Biochemist: The target is an ArsR family transcriptional regulator from Aeropyrum: MGSTPDSIAGKEEGIVEEEGVMYVRGYRHIAKVAHALANETRTRIIELLADGPKTLDELSEVLGQSKANISSQIRKLEEIGIVVPRYQPGDRGIRKTVELRARRIVLMLE

The starting nanobody, numbered sequentially, is: QVQLQESGGGLVQAGGSLRLSCAASGSISNFDAMGWYRQAPGKQREFVAISEEGEPAYAGSVKGRFTISRDNAKNTVYLQMNSLEPEDTAVYYCNVGDESDNYWGQGTQVTVSA

Backbone model:
């Protein structure tokens, strides 16, 4: 386990990402993060993103699920900050890719 | 469903300015990134500008002359076009996209006379 950020070490509630580790303190934040992870599709998405950024088309293809469903699941992961969207111009308009912001999650139960 | 309505096009002399607007309605998630493309007669549609949470980006040919901005309260994206050149003549399209669908407006004509 690497060093804990100062704000978390001071027992301040919240979610803090540092060097690919997401530190979570406070019952509301812990519950929110745990809820976002309590889904097999979302944990499979996280696993796939560990290899690098993916488009929703790529995730939809691998997981065999609709792009609409994948988009909905990605949004829930974005809400807790474990994935980050990227937008770039393409030949057919704007395209979205997502990438993993953290590879480890530490729940500070106190 | 997302619906896009462009406005602000018209005829302007070279060196002039125009401000394009694109009002969007529908799901708020479709406004994460909005942008402008344009299509000149006989050419393929090309990228102009994109606005998202990070820094905006521009096609090289318009950088420094065009500015994209956003009013989230009105769900509206703008394109301020300064120092217009005849080569900027095109139909300008608003675009909102996700990986599943790209939503396009009807387009607004910009004509720059010498």
């Amino acid at each position: 386990m690497g060093s804990t950020p100062d704000s978390i070490a001071g027992k301040e509630e919240g979610i803090v990402e540092e060097e690919g580790v997401m530190y979570v303190r406070g019952y509301r934040h812990i519950a929110k993060v745990a809820h976002a992870l309590a889904n097999e599709t979302r944990t499979r998405i996280i696993e796939l993103l560990a290899d690098g950024p993916k488009t929703l088309d790529e995730l939809s293809e691998v997981l065999g699920q609709s792009k609409a469903n994948i988009s909905s699941q990605i949004r829930k992961l974005e809400e807790i900050g474990i994935v980050v969207p990227r937008y770039q111009p393409g030949d057919r308009g704007i395209r979205k890719t997502v990438e993993l912001r953290a590879r480890r999650i530490v729940l500070m139960l106190e | 469903q997302v619906q896009l309505q462009e406005s602000g096009g018209g005829l302007v002399q070279a060196g002039g300015s125009l401000r394009l607007s694109c009002a969007a309605s529908g799901s708020i998630s479709n406004f994460d990134a909005m942008g402008w493309y344009r299509q000149a007669p006989g050419k393929q549609r090309e990228f102009v500008a994109i606005s998202e949470e990070g820094e905006p980006a521009y096609a090289g040919s318009v950088k420094g002359r065009f500015t994209i901005s956003r009013d989230n309260a009105k769900n509206t994206v703008y394109l301020q076009m300064n120092s217009l050149e005849p080569e900027d003549t095109a139909v300008y399209y608003c675009n909102v996209g996700d990986e599943s669908d790209n939503y396009w407006g009807q387009g607004t004509q910009v004509t720059v006379s010498a």

Structural biologist: Every structure and outcome here is a computed prediction, with no binding measurements behind it.

Biochemist: Take D32P+G97A. The binder's D32 hydrogen-bonds and packs against target Y87, while G97 grazes target I94. Is this mutant predicted to bind more or less avidly?

Structural biologist: More avidly, by prediction, so it becomes the template. P32 loses the hydrogen bond but keeps the packing, A97 meets both Y87 and I94, and binder I50 gains target Q88 and P89. Small nonpolar groups probably suit this hydrophobic patch, though neither mutation is tested alone.

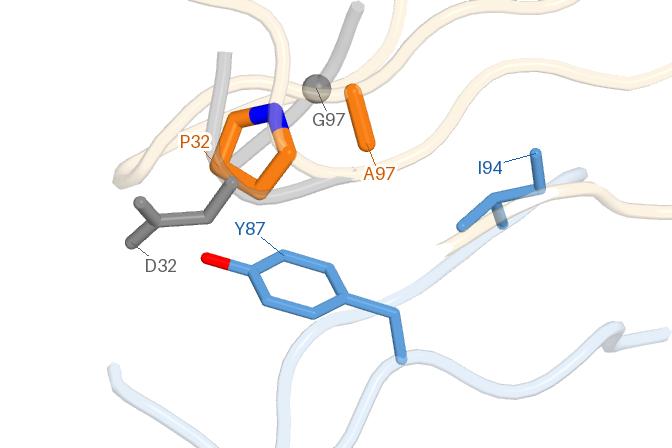
D32P+G97A beside target Y87 and I94, with old side chains gray, new ones orange and target residues blue. Dashes in these pictures mark polar contacts in a single prediction; the text goes by what most predictions agree on, which may be fewer bonds.

Biochemist: Binder I50 rests on target Q88, P89 and I94, N95 hydrogen-bonds to I94's backbone, and D98 brushes Y87. Would I50P+N95Y+D98Y be a gain or a loss?

Structural biologist: A large predicted loss, with no reliable placement on the target. Proline could distort the CDR2 strand, but the three changes cannot be separated here.

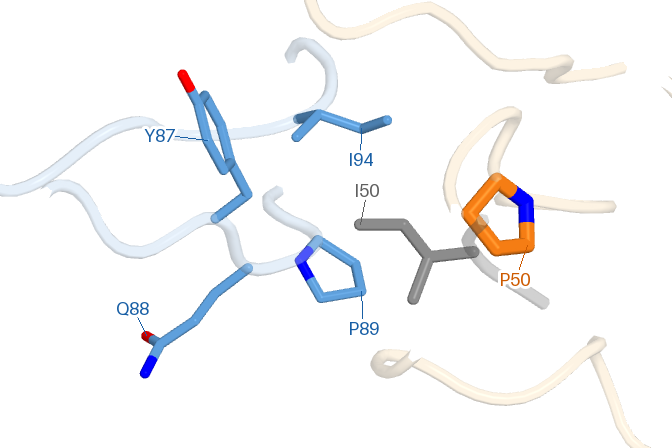
I50P with target Y87, Q88, P89 and I94.

Biochemist: A33S+I50Y+N95Q changes two of those positions plus A33, which sits against target Y87 and I94. Does it strengthen predicted binding?

Structural biologist: No, predicted binding weakens sharply, and the docking is uncertain. Added polarity or bulk may disrupt the close fit around I94.

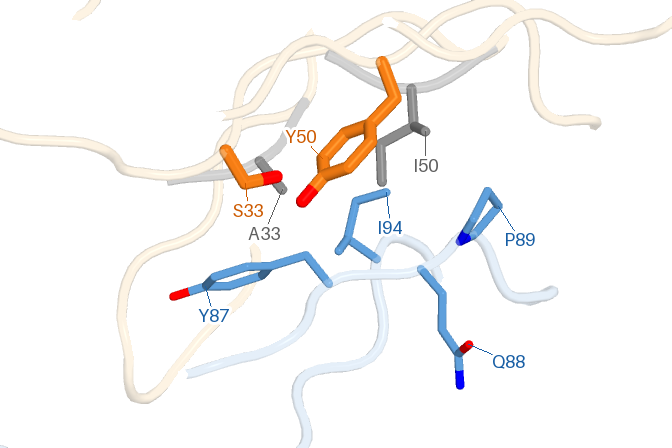
I50Y+A33S with target Y87, Q88, P89 and I94.

Biochemist: How would you describe the impact of A33P+G35L+I50V? Like A33 and I50, binder G35 lies by target I94, though it hardly makes contact.

Structural biologist: Most likely very negative, with no dependable complex predicted. Crowding from leucine or backbone strain from proline could be responsible.

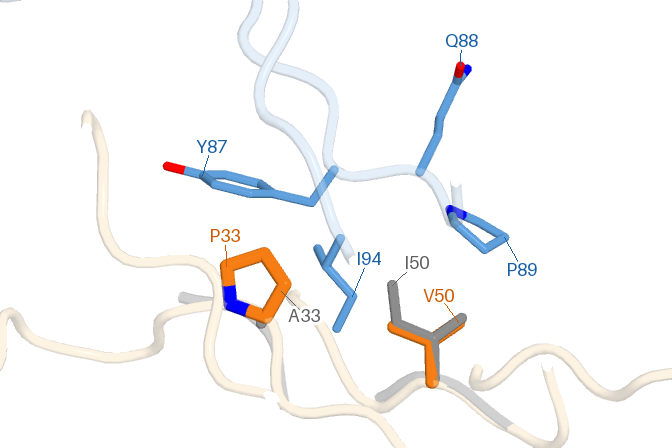
I50V+A33P laid onto the template's pose, with target Y87, Q88, P89 and I94.

Biochemist: Which way does computed affinity move with N95Y alone, replacing the asparagine that bonds to and packs against target I94?

Structural biologist: Steeply downward in the prediction. This mutation alone is enough to leave the pose unresolved. A ring probably cannot fit where the short amide reaches the target's backbone.

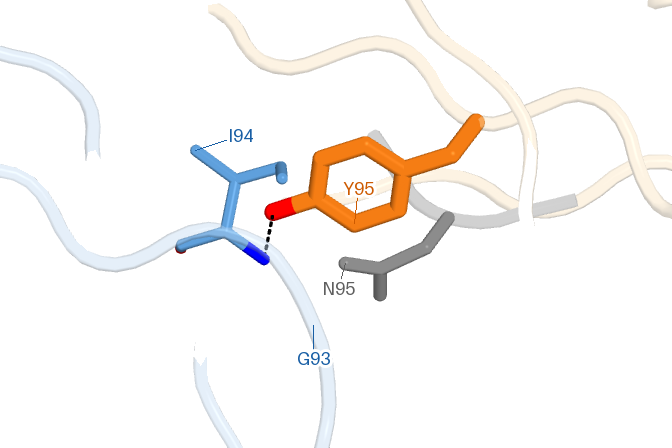
N95Y with target G93 and I94.

Biochemist: Binder S29, in CDR1, has no lasting target contact. Is S29P expected to bind more or less avidly?

Structural biologist: About equally, as modelled, so the template stays. P29 also makes no consistent contact, which probably explains the tolerance.

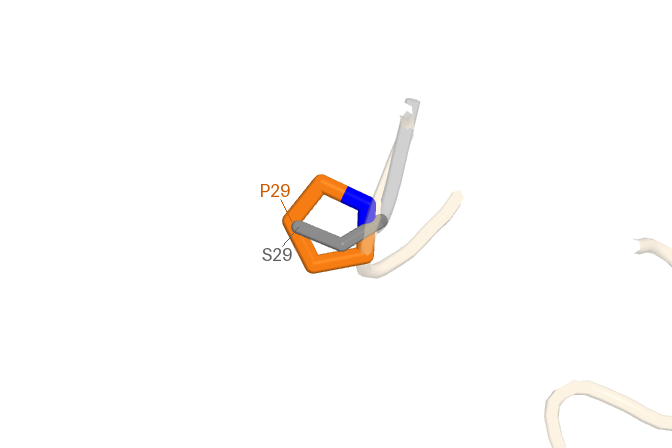
S29P with the old binder laid onto the new pose and no target residue near enough to draw.

Biochemist: Would I28A+E52V+N102Q be a gain or a loss? Binder I28 has no regular contact, E52 skims target Y87, and N102 lies on G93 and bonds to I94's backbone.

Structural biologist: A predicted gain, and our new template. V52 packs against Y87, Q102 adds a backbone bond to target R92, and A28 stays off the interface. Binder E99 and S100 gain hydrogen bonds to target S71, while E99 trades its salt bridge with K96 for a backbone bond. Valine's nonpolar surface and glutamine's reach may both help.

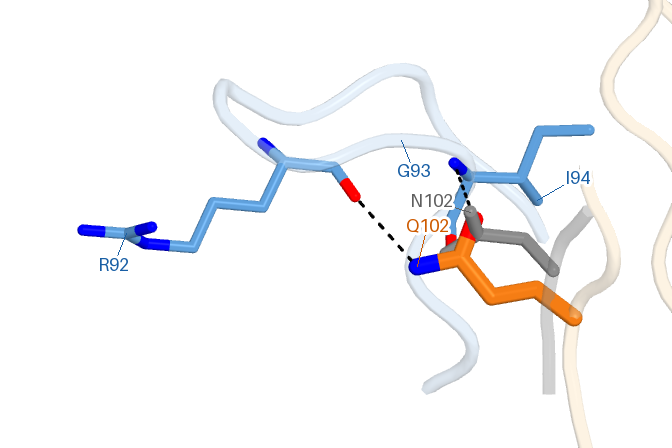
N102Q with target R92, G93 and I94.

Biochemist: Does A33W, replacing the methyl against target Y87 and I94, bring stronger modelled binding?

Structural biologist: No, binding is predicted to be much weaker, without a credible pose. The space apparently suits a methyl but cannot hold an indole.

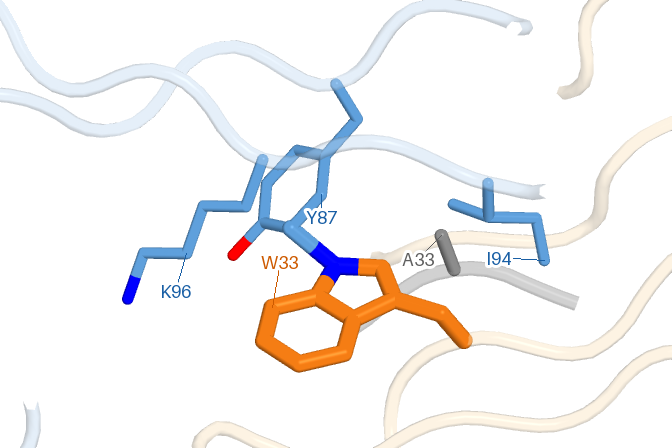
A33W with target Y87, I94 and K96.

Biochemist: What is the impact of G35Q, at the glycine just touching target I94?

Structural biologist: Strongly negative, the prediction suggests, and the binder finds no convincing position. Glycine may matter because it leaves room for the target.

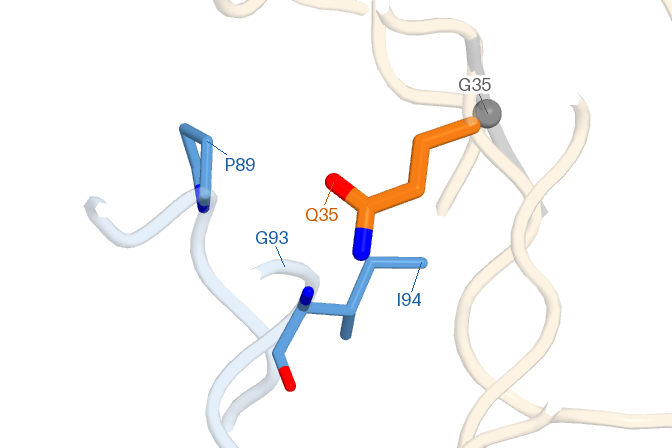
G35Q laid onto the template's pose, with target P89, G93 and I94.

Biochemist: Where does predicted affinity go with E53G+S100F+Q102E? Binder E53 has no stable contact, S100 bonds to target S71, and Q102 to the backbone of R92 and I94.

Structural biologist: Downward, as computed. F100 packs against target A68 and S71, and G53 stays clear, but E102 loses both bonds. Glutamate lacks glutamine's hydrogen-bond donor, which may contribute.

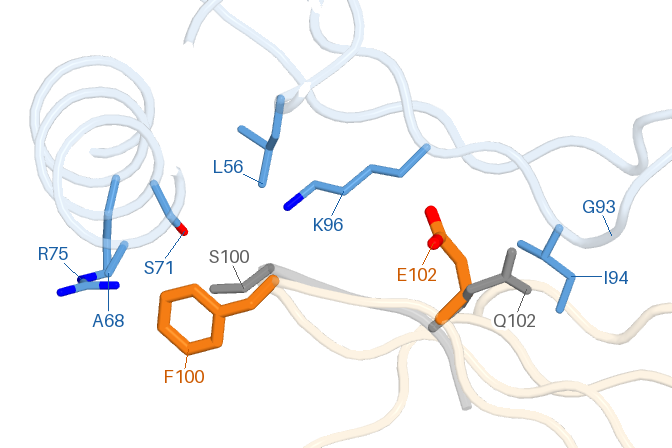
S100F+Q102E with nearby target residues including A68, S71, G93 and I94.

Biochemist: G35P+N95P replaces the glycine beside target I94 and the asparagine bonded to it. Is it predicted to bind more or less avidly?

Structural biologist: Far less avidly, by prediction. P35 packs against I94, but P95 cannot make the hydrogen bond, and binder A97 loses Y87 and I94. The prolines probably disturb the footing of CDR3.

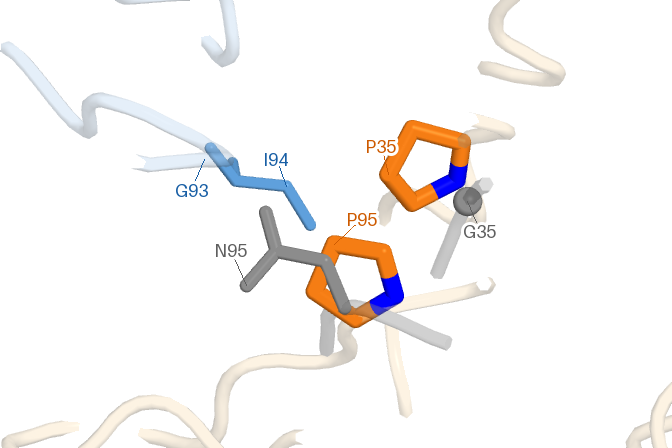
N95P+G35P with target G93 and I94.

Biochemist: Would S100L be a gain or a loss, given the serine's hydrogen bond to target S71?

Structural biologist: A modelled gain, and it becomes the template. L100 packs against target A68 and makes a backbone hydrogen bond with K67, although both CDR3 bonds to S71 go. Leucine seems to fit this helix surface better than serine.

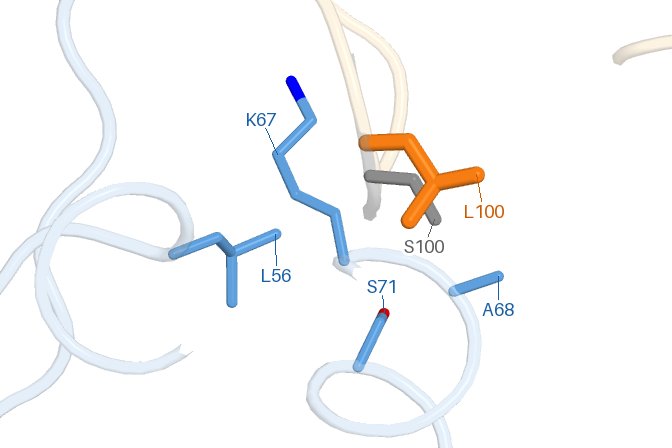
S100L with target L56, K67, A68 and S71.

Biochemist: Does N95L+E99T+L100H strengthen computed binding? Binder N95 holds target I94, E99 forms a salt bridge with R75, and L100 contacts K67 and A68.

Structural biologist: No, predicted binding weakens. L95 packs without the hydrogen bond, T99 moves to target E78, P85 and Y87, and H100 to S71, I74, R75 and E78. The salt bridges from binder E99 to R75 and D101 to K67 disappear, and the new contacts apparently fail to compensate.

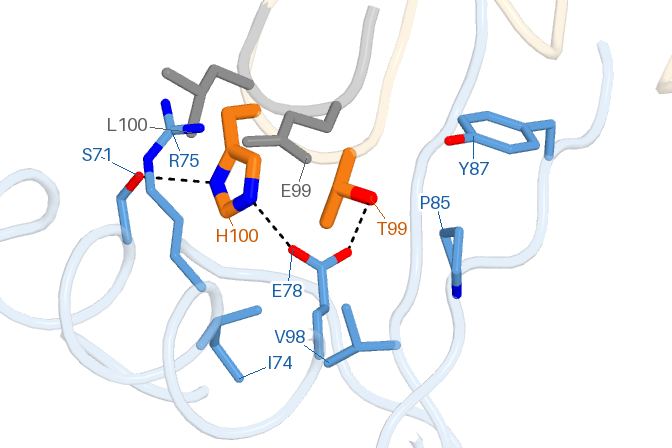
E99T+L100H with the old binder laid onto the new pose, near target S71, I74, R75, E78, P85 and Y87.

Biochemist: How would you describe the impact of G35R+D98Y+L100I? The originals respectively graze target I94, brush Y87 and rest on A68.

Structural biologist: Heavily negative in the model, with no trustworthy pose. Arginine at 35 fits the crowding explanation, but the other mutations could contribute.

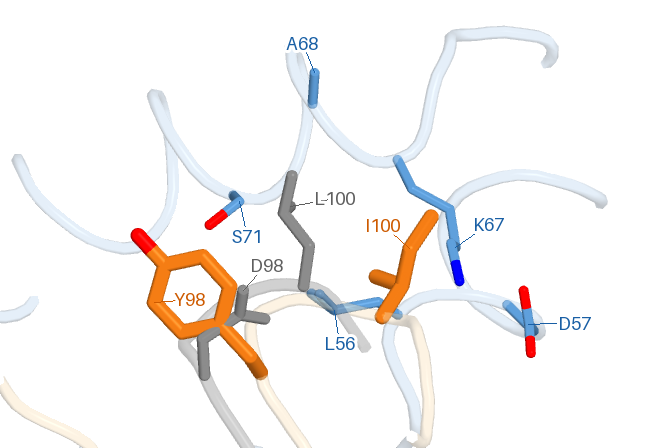
L100I+D98Y laid onto the template's pose, with target L56, D57, K67, A68 and S71.

Biochemist: Which way does modelled affinity move with D98H, where the aspartate only brushes target Y87?

Structural biologist: Far downward, by prediction. H98 has no persistent contact, binder A97 loses target I94, and E99 loses R75 and K96. D98's own contacts do not explain this, so perhaps it supports the loop's shape.

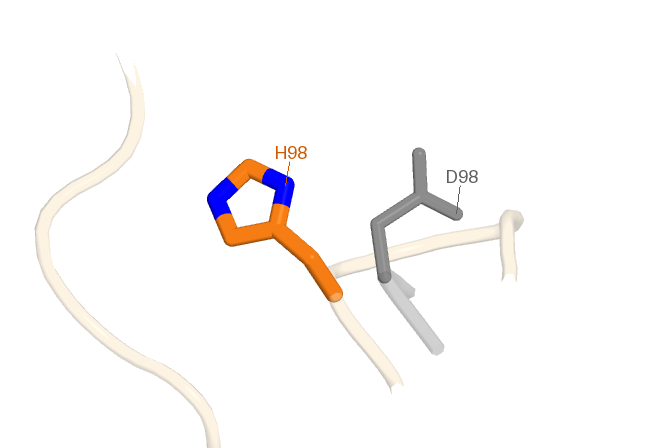
D98H, with no target residue near enough to draw.

Biochemist: Is N95R+A97G+Q102R expected to bind more or less avidly? Binder N95 and Q102 bond to the target backbone at I94 and R92, and A97 packs against Y87 and I94.

Structural biologist: Much less avidly, as modelled. R95 keeps only packing, G97 scarcely reaches the target, R102 loses contact, and binder E99 loses target R75. The arginines probably fit the backbone-bonding sites poorly, though no mutation is isolated.

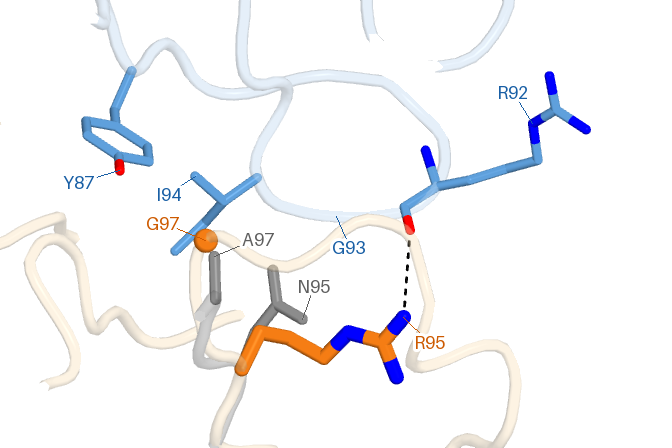
N95R+A97G with the old binder laid onto the new pose, near target Y87, R92, G93 and I94.

Biochemist: Which design comes out best overall?

Structural biologist: The template carrying I28A+D32P+E52V+G97A+S100L+N102Q, predicted to bind far better than the start, with a confidently modelled interface: QVQLQESGGGLVQAGGSLRLSCAASGSASNFPAMGWYRQAPGKQREFVAISVEGEPAYAGSVKGRFTISRDNAKNTVYLQMNSLEPEDTAVYYCNVADELDQYWGQGTQVTVSA

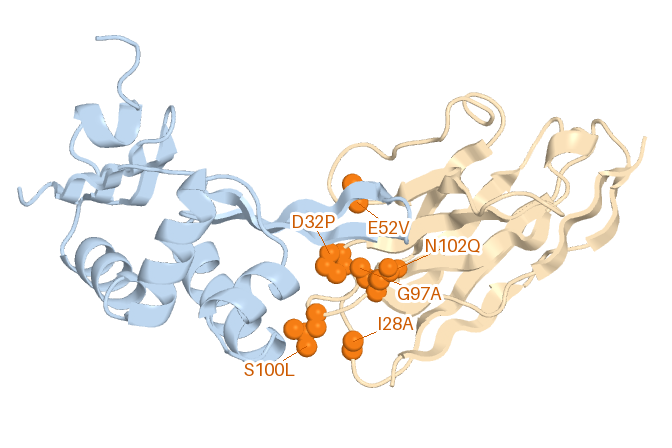
The whole final complex, target pale blue and binder pale orange, with side chains that differ from the start as orange spheres.

Biochemist: What does this target want from a binder?

Structural biologist: The predictions favor compact nonpolar side chains around target Y87, P89 and I94, supplied by binder P32, A33, I50, V52 and A97, with framework F47 on P89 and W104 on G93. They favor neutral hydrogen-bonding groups, binder Y37, N95 and Q102, along the target backbone from G90 to I94. On the helix, binder L100 covers target A68, while acidic E99 and D101 pair with R75 and K67.

They disfavor bulk at binder position 33 and replacing G35, N95 or D98. Every mutant altering those residues fares worse, even though G35 and D98 hardly touch the target.